A binder at this site faced a surface of two chemical characters. Alanine-rich helix, with a tryptophan among the methyl groups, offered shallow nonpolar patches, while neighbouring loops presented acidic side chains and backbone groups that needed hydrogen-bond partners if water was displaced. The target was a CGNR zinc finger domain-containing protein from Actinomycetota, and the binder was a nanobody, numbered sequentially along its chain. Nothing here was made or assayed, and all structures and binding effects are predictions.

Target sequence: MLVQAFVNTLDVEDDADSLQRSSDLSAWLAAAGLGAADAALDAADLTAAVALRETLRAALRRHHDPADDVLTLNGPPLRLGFDGDGRPFVLGDGEGKGAGAGLARLLDIVVTAAAEGTWERLKVCPEQRCQWAFYDASRNRSGTWCSMAVCGSRVKMRAYRARQASTSA

Starting nanobody: EVQLVESGGGLVQAGGSLRLSCAASGSISRIIVMGWYRQAPGKQRVVVASILGGSYIYYSNSVKGRFTISRDNAKNTVYLQMNSLKPEDTAVYYCWLWEGLSEQYWGQGTQVTVSS

## Variant 1: S50D/Y56R/G100S

Binder Ser50 in CDR2 hydrogen-bonded to the backbone of target Ala31, Tyr56 lay against target Met1 and Leu2, and the backbone of Gly100 in CDR3 bonded to target Ser18. Swapping all three was predicted to be strongly deleterious. No reliable complex emerged. Two new charges beside a largely nonpolar surface may have been costly, though no swap was isolated.

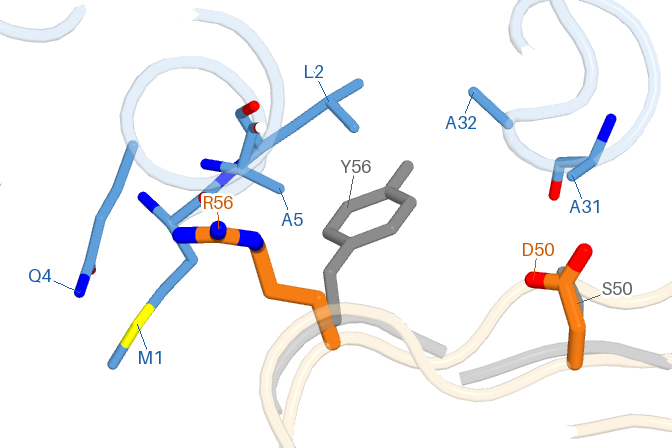
Y56R and S50D, overlaid on the earlier pose near target Met1, Leu2 and Ala31, with old side chains gray, new ones orange and target residues blue. Here and below, any dashes link polar atoms that lie close in one sampled model; a bond that most other predictions lack is treated as absent in the text.

## Variant 2: V33I

Val33 in CDR1 rested on target Ala31. With isoleucine there, the predicted effect was negative. Ile33 kept that contact, but binder Gly100 lost its hydrogen bond to target Ser18, so the extra carbon may have nudged CDR3 out of position.

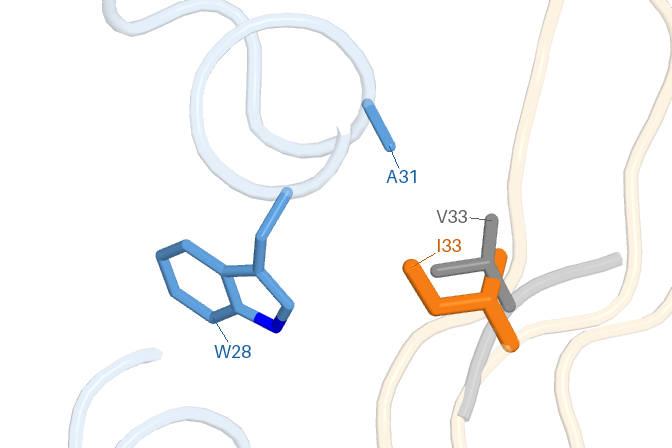
V33I beside target Trp28 and Ala31.

## Variant 3: Y58I

Tyr58 in CDR2 covered target Ala32 and Gly33, where a helix gave way to a loop. The isoleucine variant was predicted to bind much more weakly. It reached only Ala32. A flat ring probably lay across the exposed glycine backbone better than a shorter, branched side chain could.

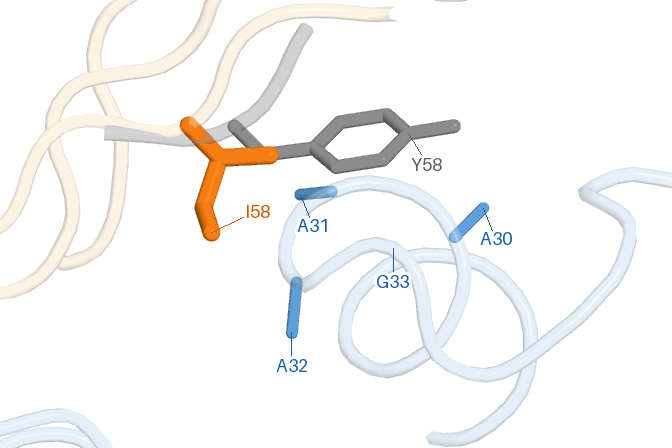
Y58I beside target Ala32 and Gly33.

## Variant 4: L52M/S55K/G100L

Leu52 in CDR2 nestled against target Trp28, Ala31 and Ala32, Ser55 grazed target Met1, and Gly100 made its backbone bond to target Ser18. This combination was far inferior by the score, and its placement was uncertain. Leucine may have restricted a turn that relied on glycine, but either CDR2 swap could also have been responsible.

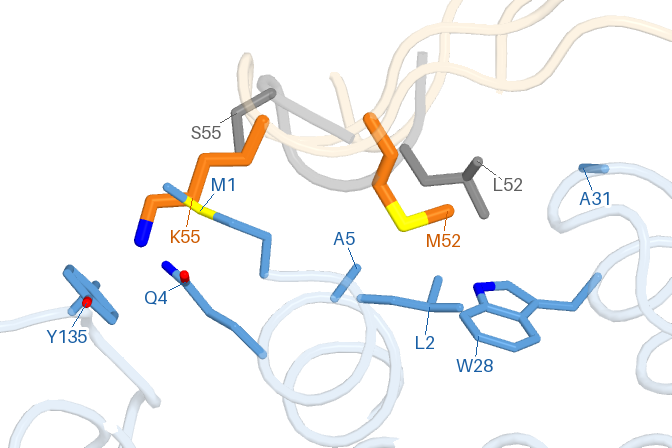
L52M and S55K, overlaid on the earlier pose near target Met1, Trp28 and Ala31.

## Variant 5: V33T/S55D/Y56S

Val33 touched target Ala31, while Ser55 brushed target Met1 and Tyr56 covered Met1 and Leu2. The predicted effect was strongly negative, with no dependable binding geometry. All three swaps added polarity or removed nonpolar surface, which plausibly suited these hydrophobic partners poorly.

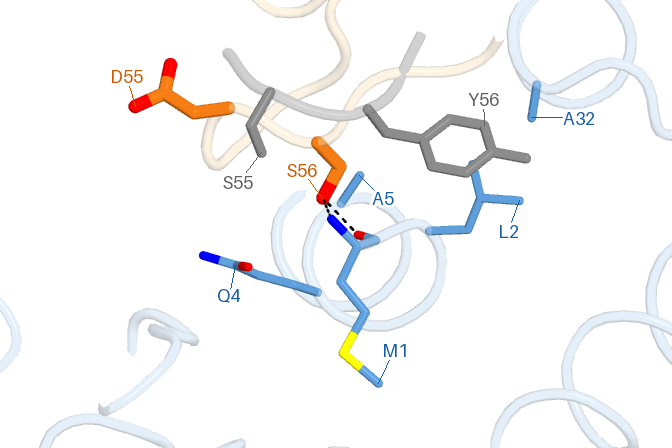
Y56S and S55D near target Met1 and Leu2.

## Variant 6: L101W

Leu101 in CDR3 leaned on Ala16 in a target loop. Tryptophan was predicted to be neutral, and the running best remained the starting design. The indole still met Ala16, while binder Gly100 lost its bond to target Ser18. A lone methyl group apparently offered little for a larger ring to bury.

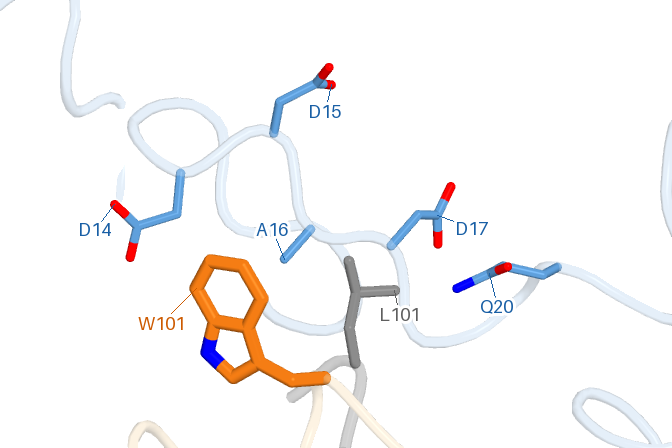
L101W beside target Ala16 and Asp17.

## Variant 7: Y56H/Y58R/L101M

The two CDR2 tyrosines covered target Met1, Leu2, Ala32 and Gly33, and Leu101 met target Ala16. Much weaker binding was predicted for this variant, which could not be placed with confidence. Trading both tyrosines for more polar residues may have undone their packing, although methionine's share was unknown.

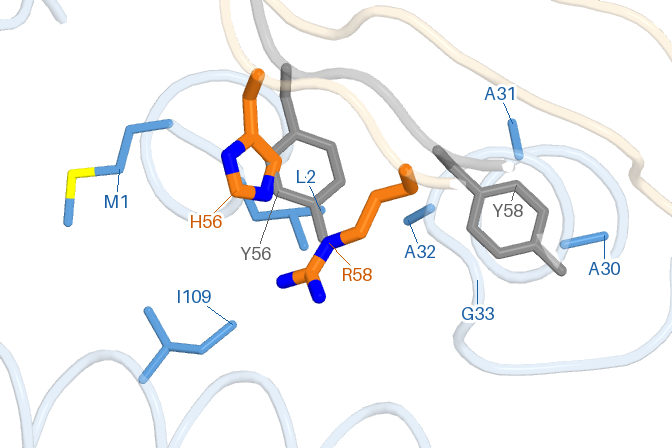
Y58R and Y56H near target Met1, Leu2, Ala32 and Gly33.

## Variant 8: L52F/Y58T/W96F

Leu52, Tyr58 and, from CDR3, Trp96 together spanned target Trp28 and Ala31 through Gly33. Their replacement was predicted to be highly deleterious. The model settled on no trustworthy arrangement. Losing the ring at 58 echoed variant 3, but the two phenylalanines may also have fitted the helix poorly.

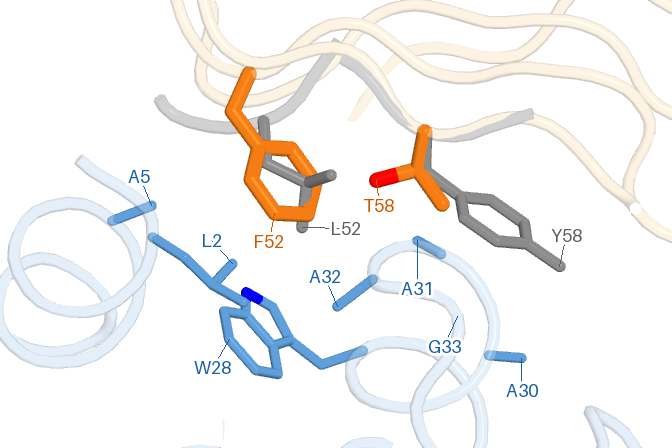
L52F and Y58T, overlaid on the earlier pose near target Trp28, Ala32 and Gly33.

## Variant 9: V33F/L52I/Y58L

Val33, Leu52 and Tyr58 shared the target patch formed by Trp28, Ala31, Ala32 and Gly33. By the score, the variant was greatly inferior, and its contacts could not be assigned reliably. Every new side chain was hydrophobic, suggesting that this patch demanded shape as well as greasiness.

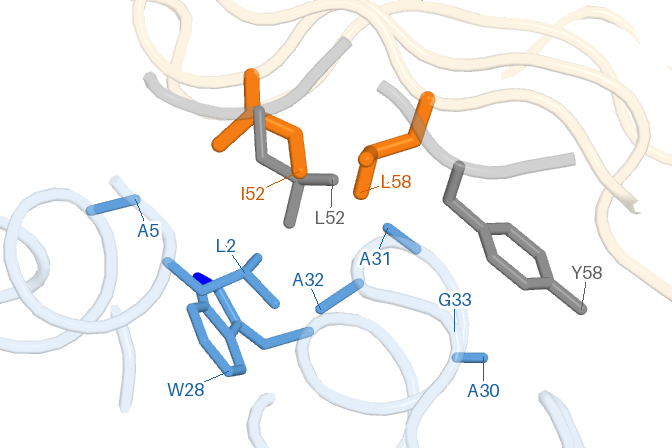
L52I and Y58L near target Trp28, Ala31, Ala32 and Gly33.

## Variant 10: L52S

Leu52 bridged target Trp28, Ala31 and Ala32. The predicted effect of serine alone was severely negative, leaving no credible docked structure. A small hydroxyl side chain presumably could not fill the nonpolar space between the indole and the two methyl groups.

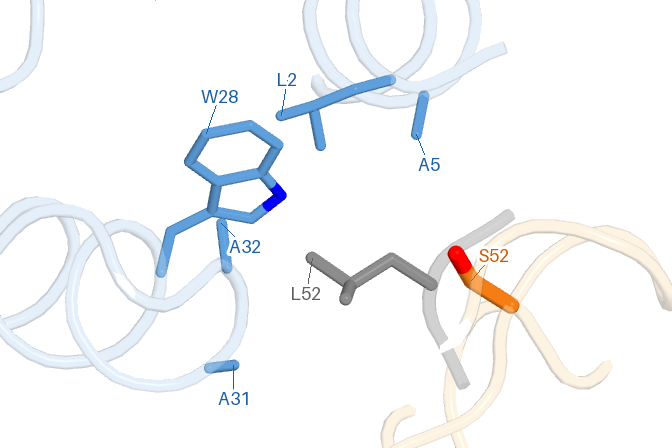
L52S, overlaid on the earlier pose near target Trp28, Ala31 and Ala32.

## Variant 11: V33T/S50L/S55G

Val33 contacted target Ala31, Ser50 hydrogen-bonded to its backbone, and Ser55 lay at the edge of target Met1. This variant was predicted to bind far more weakly, and its orientation was unresolved. Leucine could not supply the serine's hydrogen bond and may have crowded the helix, though the three effects were inseparable.

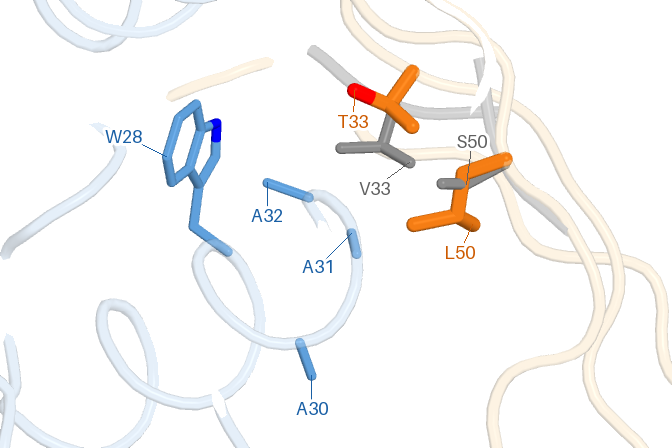
V33T and S50L, overlaid on the earlier pose near target Ala31.

## Variant 12: L101T

Leu101 sat against target Ala16. Threonine was predicted to be beneficial, and this variant became the running best. Thr101 only skimmed target Ala16 and Gln20, while binder Trp96 gained contact with target Ala27. Since tryptophan had brought no gain, a small polar residue may have suited this polar loop better and let CDR3 settle against the helix.

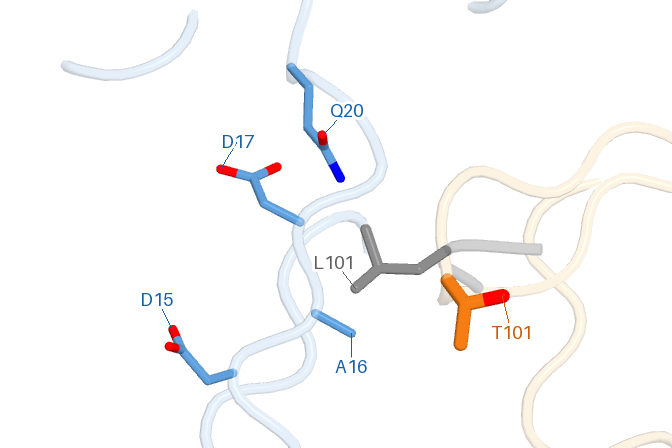
L101T beside target Ala16 and Gln20.

## Variant 13: I32V/W98L/E99G

In the running best, Ile32 of CDR1 touched target Ser18. In CDR3, Trp98 spread over target Ser18, Asp24, Ala27 and Trp28, and Glu99 had no steady partner. The triple swap was superior by the score and was carried forward with Thr101.

Val32 kept Ser18, Leu98 kept Ser18 and Trp28, and Gly99 lay just within reach of Ser18. Binder Gly100 gained a backbone-to-backbone hydrogen bond with target Asp17, and framework Val47 met target Ala30 and Ala31. Binder Arg30 lost its packing and salt bridge with target Asp11, and Val33 left target Ala31. Less bulk, more flexibility and one less negative charge may have let CDR3 approach the acidic loop, but no single swap could be credited.

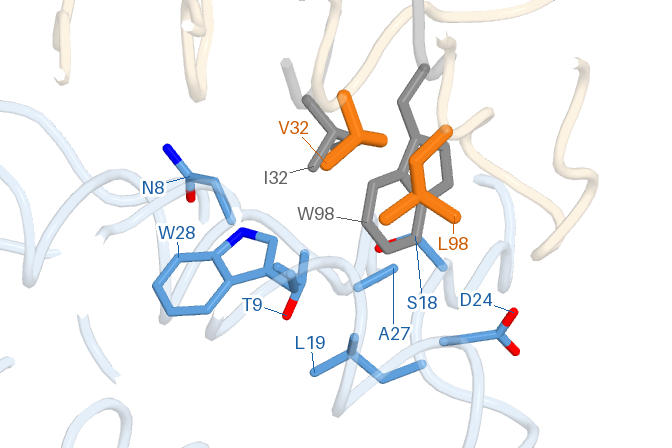
W98L and I32V near target Ser18, Asp24 and Trp28.

## Variant 14: L52V/W96Q/S102Y

Leu52 held target Trp28, Ala31 and Ala32, and Trp96 covered target Ala27 and Ala31. Ser102 in CDR3 touched target Ser18 and Gln20, hydrogen-bonding to Asp24 and, through backbone, to Arg21. The predicted effect was negative.

Val52 no longer reached Ala32, Gln96 merely grazed Ala27, and Tyr102 kept Gln20 and Arg21 but lost Ser18 and Asp24. Binder Val32 and Val47 lost their contacts too. New packing by binder Val33, Leu98 and Thr101 apparently did not offset the thinner helix coverage and missing hydrogen bond.

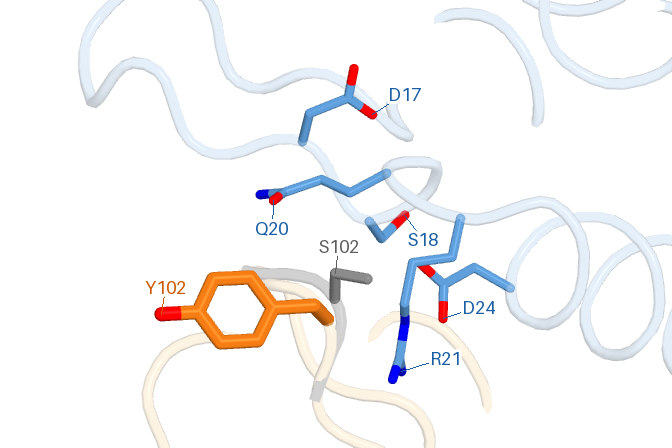
S102Y beside target Gln20, Arg21 and Asp24.

## Variant 15: L98A

Leu98 lay against target Ser18 and Trp28. Alanine was predicted to be neutral and was not carried forward. Ala98 made no steady contact, and binder Ser102 left target Ser18. Meanwhile, binder Arg30 regained its salt bridge to target Asp11 and bonded to the Ala16 backbone, which Thr101 now lay beside, packing on that alanine. These gains may have balanced the losses.

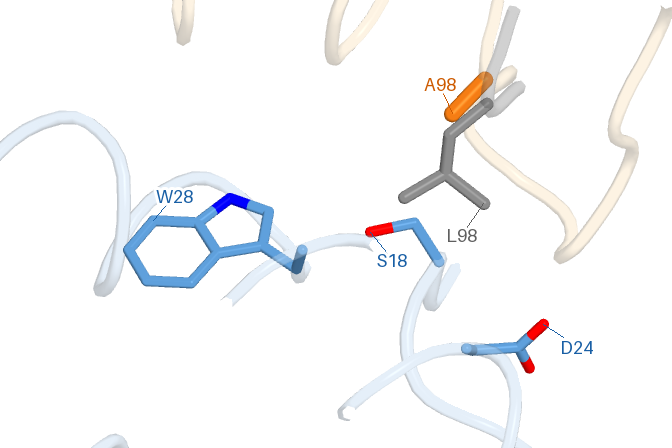
L98A near target Ser18, Asp24 and Trp28.

## What the target wanted

The best design was variant 13, carrying I32V/W98L/E99G/L101T. It was far superior to the start by the score, and its predicted interface was confident.

Final nanobody: EVQLVESGGGLVQAGGSLRLSCAASGSISRIVVMGWYRQAPGKQRVVVASILGGSYIYYSNSVKGRFTISRDNAKNTVYLQMNSLKPEDTAVYYCWLLGGTSEQYWGQGTQVTVSS

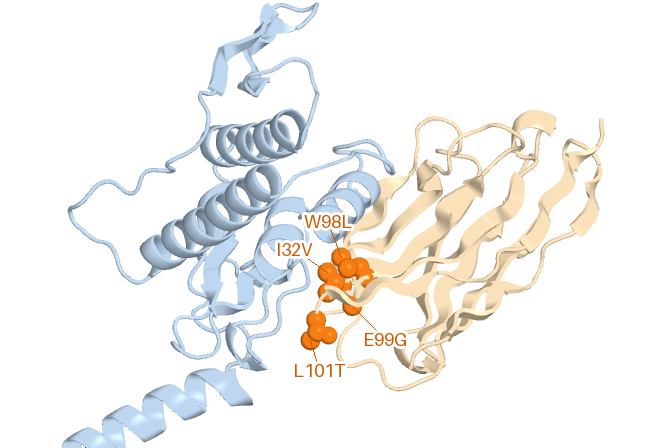
The final complex, with the target pale blue, the binder pale orange and the side chains that differ from the start as orange spheres.

The predictions favored close nonpolar coverage of the helix around target Trp28 and Ala31. Single swaps supported leucine at binder position 52 and tyrosine at 58 most directly, and favored valine over isoleucine at 33. Binder Trp96 and Val47 extended this coverage, Ser50 bonded to the helix backbone, and Tyr56 covered target Met1 and Leu2, though none of these four was varied alone.

Along target Asp17 to Asp24, the predictions favored a compact CDR3: glycines at 99 and 100, threonine at 101, and Ser102 and Gln104 bonding to Asp24. Position 98 accepted leucine or alanine, and the salt bridge from binder Arg30 appeared dispensable. They argued against shrinking Leu52, replacing the Tyr58 ring or adding bulk at 33 and, less directly, against placing charges or polar groups on the nonpolar patches.